Student: The target is a PDZ domain-containing protein from Blastopirellula marina: MTSWDLSRQVFGGMRLKDLEPQQRKDLGLSDDQLGLAVRHVGKYGDHAVAQKAGVQVGDVITSIAGIEDNVNESNLLARLANETKRGQEVEVTLLRNGKTQRTNFRLQ

The starting antibody Fv, with heavy (HC) and light (LC) chains each numbered sequentially, is: VH: EVQLVESGGGLVQPDGSLRLSCAVSGYSDDDFFYINWIRQTPGKGLEWVASVDNDGFATYNPSVKGRITISRDGSKNTFYLQMNSLRAEDTAVYYCAKSDETEDGLYFGVWGQGTLVTVSS VL: DIQLTQSPSSLSASVGDRVTITCRASKSLSDDGNHFLNWYQQKPGRAPKLLIYAASKLQSGVPSRFSGSGSGTHFTLTISSLQPEDFATYYCQQAKSSRYTFGQGTKVEIK

Co-folded model of the target and the binder:
């Protein structure tokens, strides 16, 4: 699995990590909701797509490309690789400082 | 400043196993980085072997498919390259290198000193 | 995989000479003005050292006599006035794909 290439292709260059159960509770996330913290945002070229869309380390992704169910990063990468195509606009919903924000970026 | 130190090289028989270590220092616990193993043979030059991020997700060169595993010691800042079923073509100096990414580029900015693996008959 | 071919494989040069090394890629290494081509210097018994990244950008601490240029599939490294410490082997490397590849190297020798 090439998480670097998949991140560039389907995540706009961001990398995500699981939240601990207490973190999910503190954010008001149900057990079924997507909630992955942004661990890293790429900076160069086609790795910087999410960065240019305003995504920051520490954001919690709650929806991407219509996917809202509670999956880990690897499963999310695999689903997006199978369900999206190059050049597609995807919408992202995230939590930052307790507030919902929305952005979008184009896949590579 | 990040520093990388390889160890664990040596002489090994064909079909043998060896575990290399890359000790990483000089980073913050919040940093995200990739550690790469790159090997060099006298005639073939530099070959990327494998990468791992600091959360443990790994990627491998198909040329080492099924014989090599990267792992990380959760209580130490050390990355391991486990090599099995070794062959003569695995004889090389093995480097670990950290990927660096900035707004201006993506490159291997920090390298260890290398550790020699010799597979003899 | 993306193949990188360097020219020449070796050269002999004198201190003060201008040296140019080329790297050709089997696929474009450029996207929207971003170049995924780096140059490294390696001396015997030592690890490679980054000289140039993103085709043309000089790494901190590298003398200004080193420069890089190119785009797409054709890149060059130039040493404007060769110094005694520049006798080494030089490698290009691509980071366009996560399956990183290197050129075969160019050895620069004293003559």
């Amino acid at each position: 699995m090439t998480s670097w290439d998949l991140s560039r292709q389907v995540f706009g260059g961001m990398r995500l990590k699981d939240l601990e159960p207490q973190q999910r509770k503190d954010l008001g996330l149900s057990d079924d909701q997507l909630g992955l913290a942004v661990r890293h945002v790429g900076k160069y070229g086609d790795h910087a797509v999410a960065q240019k869309a305003g995504v920051q380390v520490g954001d919690v992704i709650t929806s991407i490309a219509g996917i809202e169910d509670n999956v880990n990063e690897s499963n999310l990468l695999a689903r997006l690789a199978n369900e999206t195509k190059r050049g597609q606009e995807v919408e992202v919903t995230l939590l930052r400082n307790g507030k919902t924000q929305r952005t979008n970026f184009r896949l590579q | 400043e990040v520093q990388l130190v390889e160890s664990g090289g040596g002489l090994v028989q064909p079909d043998g196993s060896l575990r290399l270590s890359c000790a990483v220092s000089g980073y913050s616990d919040d940093d995200f980085f990739y550690i790469n193993w790159i090997r060099q043979t006298p005639g073939k030059g530099l070959e990327w072997v494998a990468s791992v991020d600091n959360d443990g997700f790994a990627t491998y060169n198909p040329s080492v498919k099924g014989r090599i595993t990267i792992s990380r010691d959760g209580s130490k800042n050390t990355f391991y390259l486990q090599m099995n079923s070794l062959r003569a073509e695995d004889t090389a100096v093995y480097y670990c290198a950290k990927s660096d990414e900035t707004e201006d580029g993506l490159y291997f900015g920090v390298w260890g000193q290398g550790t020699l693996v010799t597979v003899s008959s | 995989d993306i193949q990188l071919t360097q020219s020449p494989s070796s050269l002999s040069a004198s201190v003060g000479d201008r040296v140019t090394i080329t790297c050709r890629a089997s696929k474009s290494l450029s996207d929207d003005g971003n170049h995924f081509l780096n140059w490294y210097q390696q001396k015997p018994g030592r690890a490679p050292k980054l000289l140039i990244y993103a085709a043309s950008k000089l790494q901190s601490g590298v003398p200004s006599r080193f420069s890089g240029s190119g785009s797409g599939t054709h890149f060059t490294l130039t040493i404007s006035s060769l110094q005694p410490e520049d006798f080494a082997t030089y490698y290009c490397q691509q980071a366009k794909s996560s399956r990183y590849t290197f050129g075969q190297g160019t050895k620069v020798e004293i003559k």

Tutor: Every structure and binding effect we discuss is computed, not measured.

Student: HC D30 grazes target R39, and LC F36 rests against target Y44 and H47. Rate HC D30N + LC F36Y: helps, hurts, or neutral?

Tutor: Hurts, by prediction. No reliable pose emerges, and neither swap can be blamed alone.

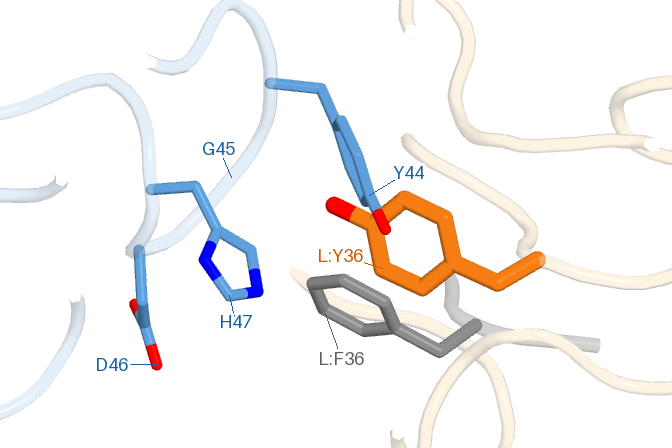
LC F36Y beside target Y44, G45, D46 and H47, with the old side chain gray, the new orange and target residues blue. Here and below, any dashes link polar atoms that lie close in one sampled model; some don't hold up in repeat predictions, and the text doesn't count them.

Student: LC S98 hydrogen-bonds to target D5 through side chain and backbone. With LC S98L, does the binder hold on any differently?

Tutor: Not really, in the model. Leucine keeps the backbone bond and meets target W4 and H47, perhaps offsetting the lost hydroxyl. The parent, our best design so far, stays.

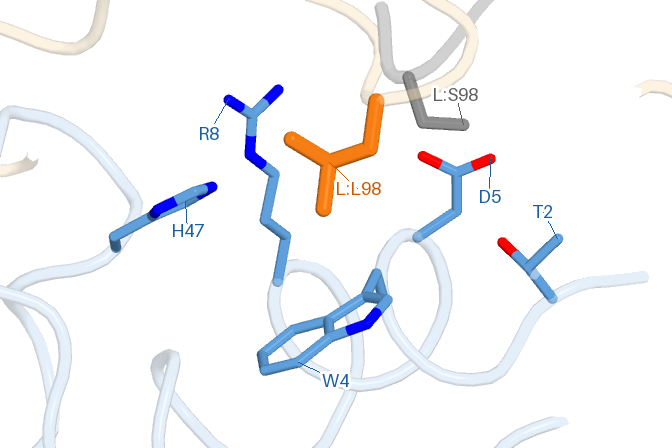
LC S98L among target W4, D5 and H47.

Student: HC Y34 touches target W4 and hydrogen-bonds to R15; LC D31 sits near target D46. Does HC Y34F + LC D31E bind more firmly than the parent?

Tutor: No, less firmly, as predicted. Phenylalanine keeps W4 but loses the R15 bond, while glutamate still faces a like charge. Either could contribute.

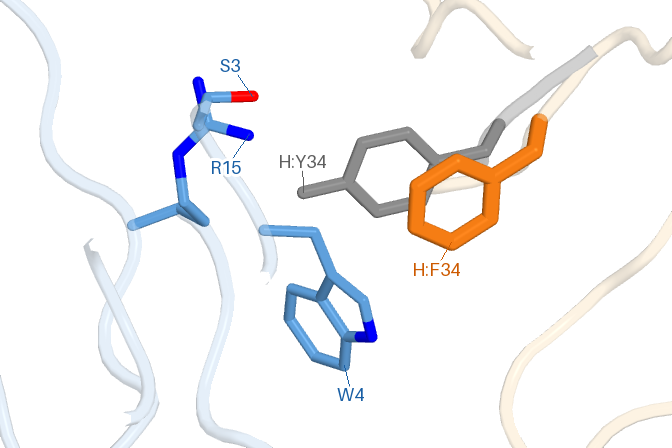
HC Y34F near target W4 and R15.

Student: HC F32 lies against target R15, R39 and H40. How does HC F32Y rate?

Tutor: Neutral for predicted binding, so it isn't kept. Tyrosine retains R39 and H40, suggesting the lost R15 contact matters little.

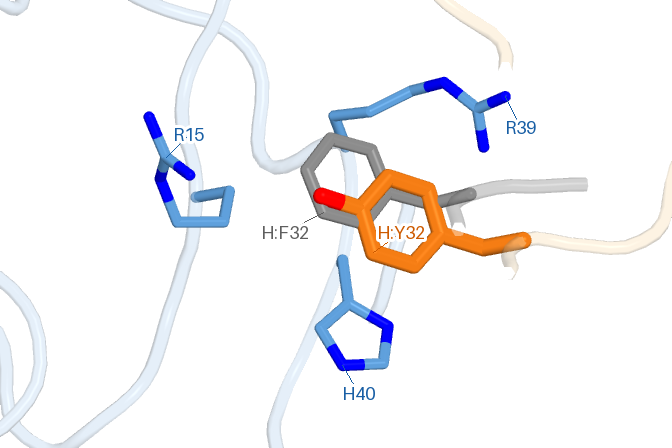
HC F32Y with target R15, R39 and H40.

Student: HC G105 brushes target Y44. Does HC G105R change the hold?

Tutor: Yes, the modelled hold is far weaker, with no dependable pose. A long, positive side chain may not fit this part of CDR-H3.

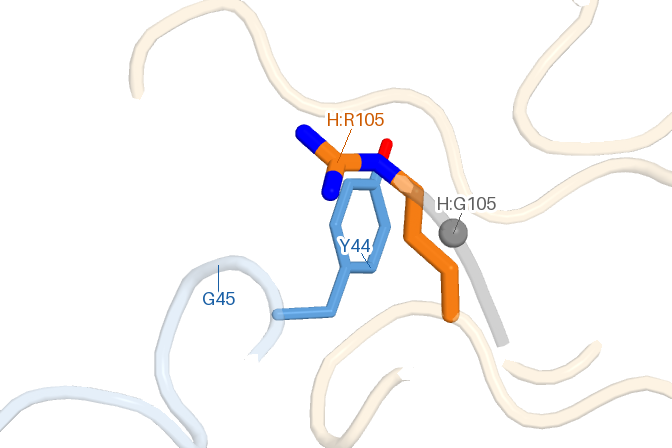
HC G105R overlaid on the parent's pose, near target Y44 and G45.

Student: Returning to LC S98 and its bonds to target D5, does LC S98A bind more firmly?

Tutor: No, about as firmly in the prediction, so serine stays. Alanine keeps the backbone bond and touches target T2 and W4. The hydroxyl again looks dispensable.

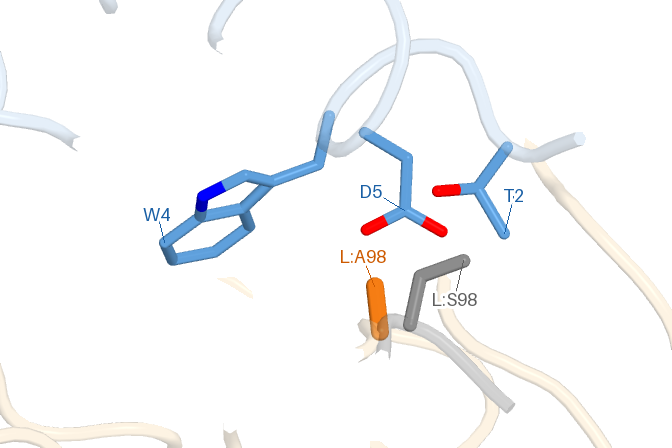
LC S98A beside target T2, W4 and D5.

Student: HC E103 lightly contacts target K43, Y44 and Q51. Does HC E103Y help, hurt, or neither?

Tutor: It hurts predicted binding badly, leaving no trustworthy pose. Losing negative charge near K43 may matter, but such faint contacts don't explain the size of the drop.

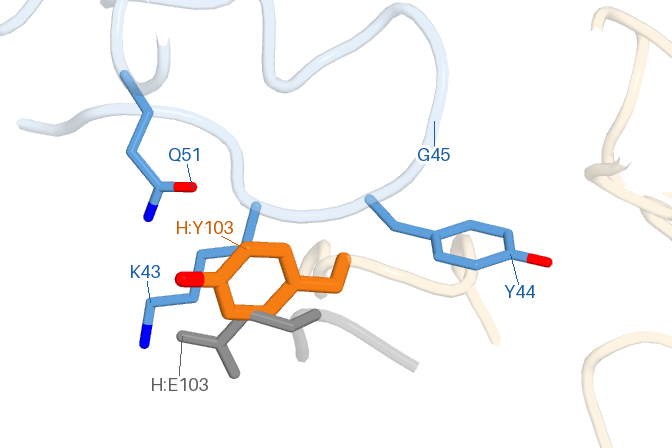
HC E103Y overlaid on the parent's pose, near target K43, Y44 and Q51.

Student: If LC S98R replaces the serine bonded to target D5, is the hold any different?

Tutor: Yes, it is computed to be much weaker, and the pose is uncertain. Since leucine and alanine are tolerated, arginine's length or its charge near target R8 may be responsible.

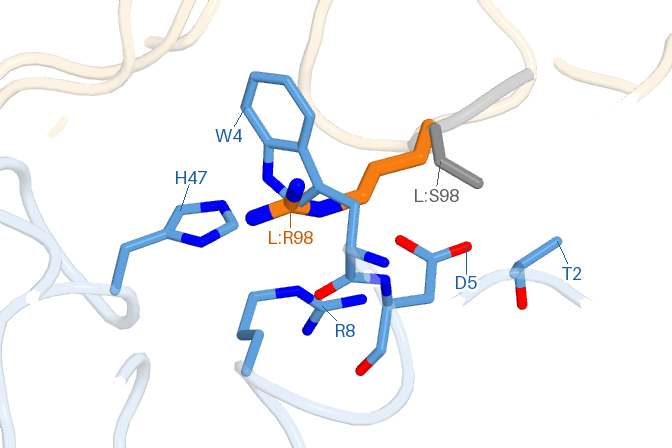
LC S98R overlaid on the parent's pose, near target W4, D5 and R8.

Student: HC L106 leans on target W4. I'm curious whether HC L106P binds more firmly.

Tutor: No, less firmly by prediction, with no reliable pose. Proline shortens the hydrophobic side chain and constrains the backbone, possibly distorting the loop.

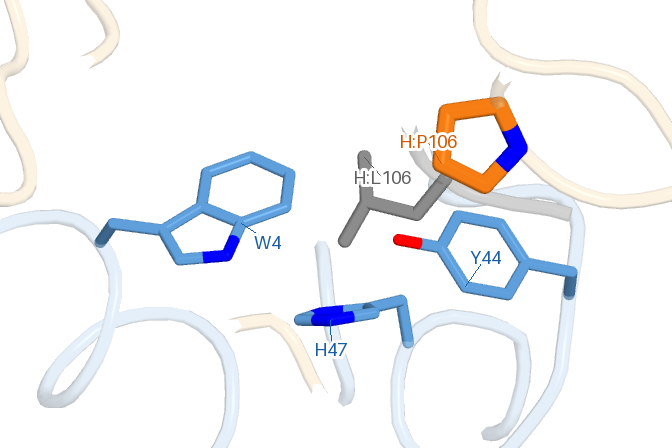
HC L106P with target W4, Y44 and H47.

Student: HC T59 touches target T2, and LC D31 lies near target D46. How would you rate HC T59N + LC D31S?

Tutor: It helps predicted binding and becomes the parent. Asparagine contacts both T2 and W4 of the target, while serine hydrogen-bonds to D46. Relieving repulsion between two acids is a plausible reason, as is extra packing, but their shares can't be separated.

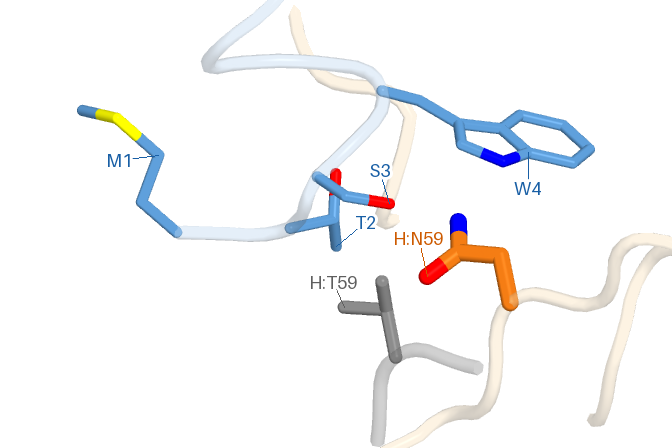
HC T59N beside target T2, S3 and W4.

Student: LC N34 sits against target Y44 and G45. With LC N34D, does the binder hold differently?

Tutor: Yes, it holds better in the model, and the swap is kept. Aspartate touches the same residues, so local contacts don't explain it. Changes elsewhere may help: HC D53 regains a salt bridge to target R15, and the LC K96 backbone bonds to target H47, although LC S31 trades its hydrogen bond for packing.

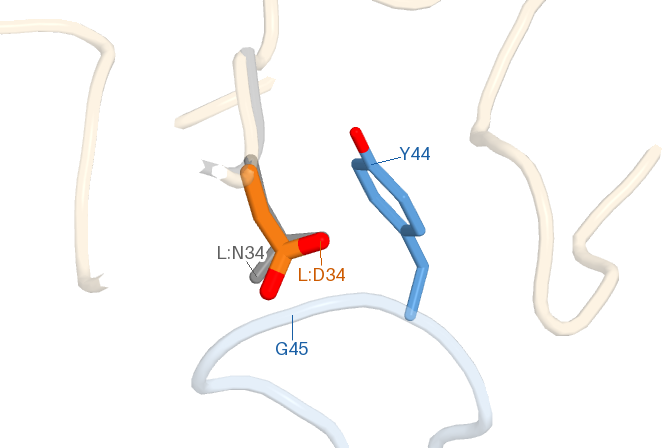
LC N34D beside target Y44 and G45.

Student: HC L106 now just skims target R8, Y44 and H47. Does HC L106P tighten binding in this parent?

Tutor: No, predicted binding is far looser. Proline contacts Y44, but HC D53 and HC F57 lose target R39. Since leucine makes so little contact here, loop shape is the likelier issue.

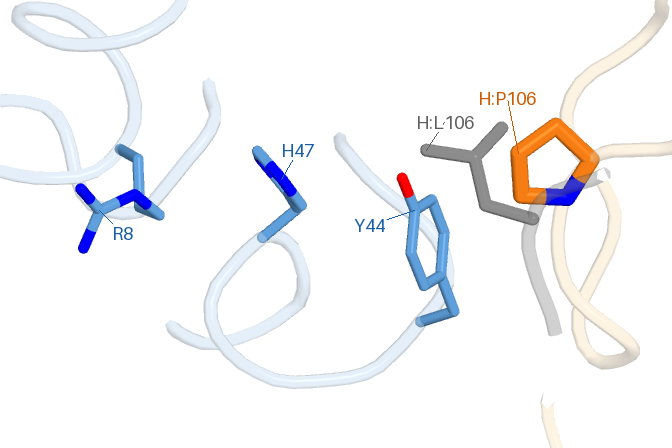
HC L106P near target R8, Y44 and H47.

Student: HC T102 grazes target K43 and Y44, and the LC H35 backbone bonds to Y44. Rate HC T102Q + LC H35K.

Tutor: Hurts, as modelled. Glutamine only brushes target H40 and K43, lysine finds no steady partner, and the binder shifts. The lost Y44 bond may matter, though either swap could cause the shift.

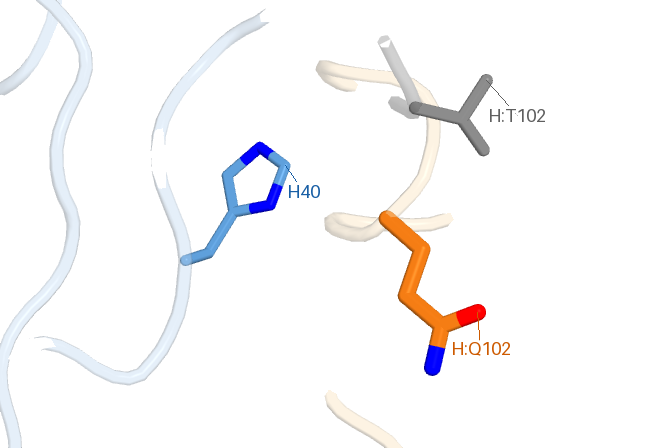
HC T102Q near target H40, with the parent overlaid on the new pose.

Student: HC S51 contacts target W4, and HC G105 skims target Y44. Does HC S51L + HC G105H alter the hold?

Tutor: Yes, the predicted hold falls sharply, without a credible pose. Both swaps add bulk, so crowding at either site is possible.

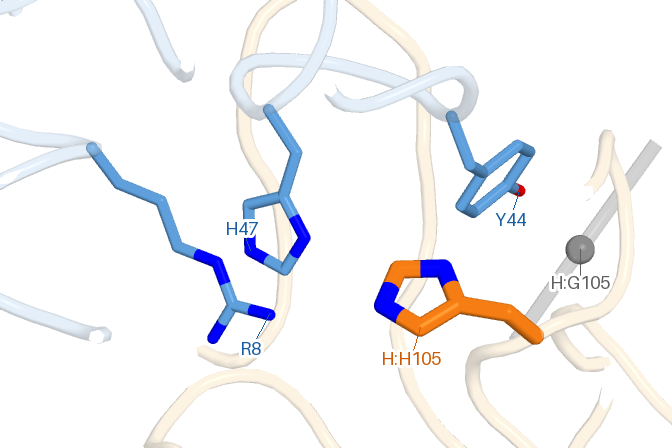
HC G105H overlaid on the parent's pose, near target R8, Y44 and H47.

Student: LC S31 rests on target D46. Is the target bound more firmly with LC S31H?

Tutor: No, about as firmly, by prediction. Histidine keeps that contact and hydrogen-bonds to target Q108 without evident benefit. Perhaps avoiding an acid here is enough. Serine stays.

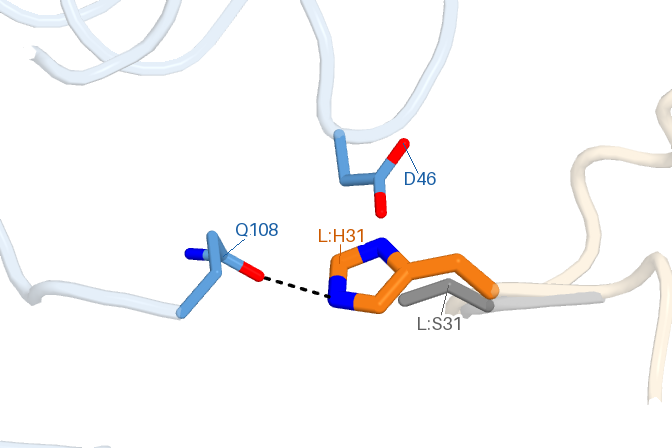
LC S31H with target D46 and Q108.

Student: HC G105 still only brushes target Y44. Rate HC G105N: helps, hurts, or neutral?

Tutor: Helps, in the prediction, giving a new parent. Asparagine reaches target W4, while HC W48, HC A58 and HC N59 gain contacts with target T2 or S3. Some contacts with target H40, G42 and K43 go. A modest, neutral side chain may settle the binder against W4 where arginine cannot; histidine's effect alone is unknown.

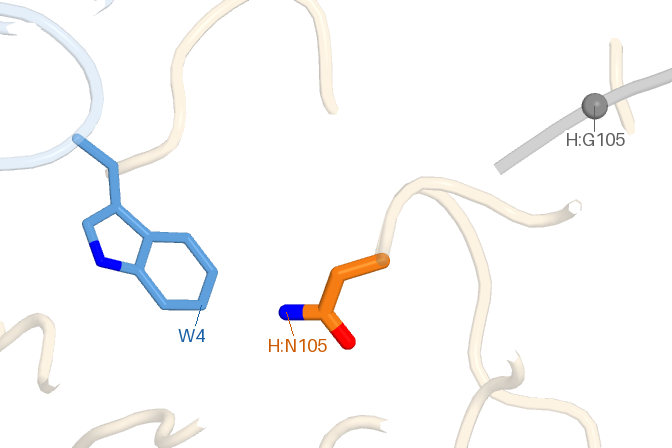
HC G105N near target W4, with the parent overlaid on the new pose.

Student: HC S99 now lacks a steady contact, and HC L106 rests on target Y44. Does HC S99F + HC L106P hold any differently?

Tutor: Yes, far more weakly in the model. Phenylalanine reaches target W4 and proline keeps Y44, but the binder moves, and HC W48, HC S51 and HC A58 lose contacts along target T2 to W4. Proline is suspect from its earlier results, though phenylalanine may contribute.

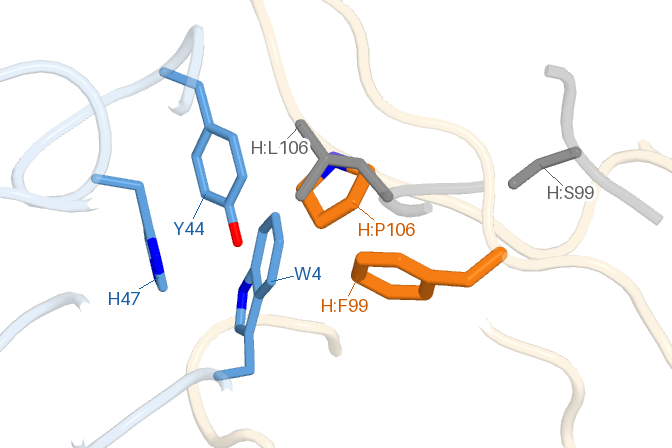
HC S99F + HC L106P among target W4, Y44 and H47.

Student: Which design is best overall?

Tutor: The one carrying HC T59N + HC G105N + LC D31S + LC N34D. It is predicted to bind far better than the start, with a confidently modelled interface: VH: EVQLVESGGGLVQPDGSLRLSCAVSGYSDDDFFYINWIRQTPGKGLEWVASVDNDGFANYNPSVKGRITISRDGSKNTFYLQMNSLRAEDTAVYYCAKSDETEDNLYFGVWGQGTLVTVSS VL: DIQLTQSPSSLSASVGDRVTITCRASKSLSSDGDHFLNWYQQKPGRAPKLLIYAASKLQSGVPSRFSGSGSGTHFTLTISSLQPEDFATYYCQQAKSSRYTFGQGTKVEIK

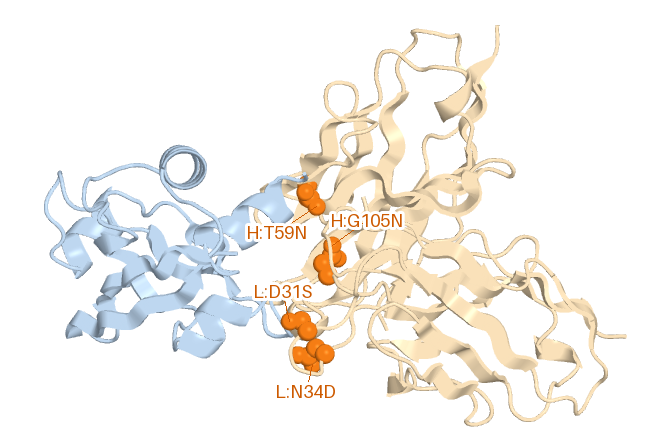
The final complex, with the target pale blue, the binder pale orange and side chains that differ from the start as orange spheres.

Student: What does this target want from a binder?

Tutor: The predictions favor surrounding target W4 with aromatic HC Y34 and compact polar residues: HC S51, HC N59 and HC N105. HC A58 and HC N59 also hydrogen-bond along that N-terminal stretch. LC S98 holds target D5 through its backbone, and alanine or leucine serves about as well.

Along the target's Y44 to H47 loop, they favor hydrophobic packing from HC L106 and LC F36, aspartate at LC 34, and a nonacidic residue at LC 31. Complementary charges complete the interface: HC D55, HC D104, LC D32 and LC K96 pair with target R39, K43, K52 and D46, respectively.

They disfavor proline at HC 106, arginine at HC 105 or LC 98, and tyrosine at HC 103. Even CDR-H3 positions that hardly touch the target can strongly affect predicted binding.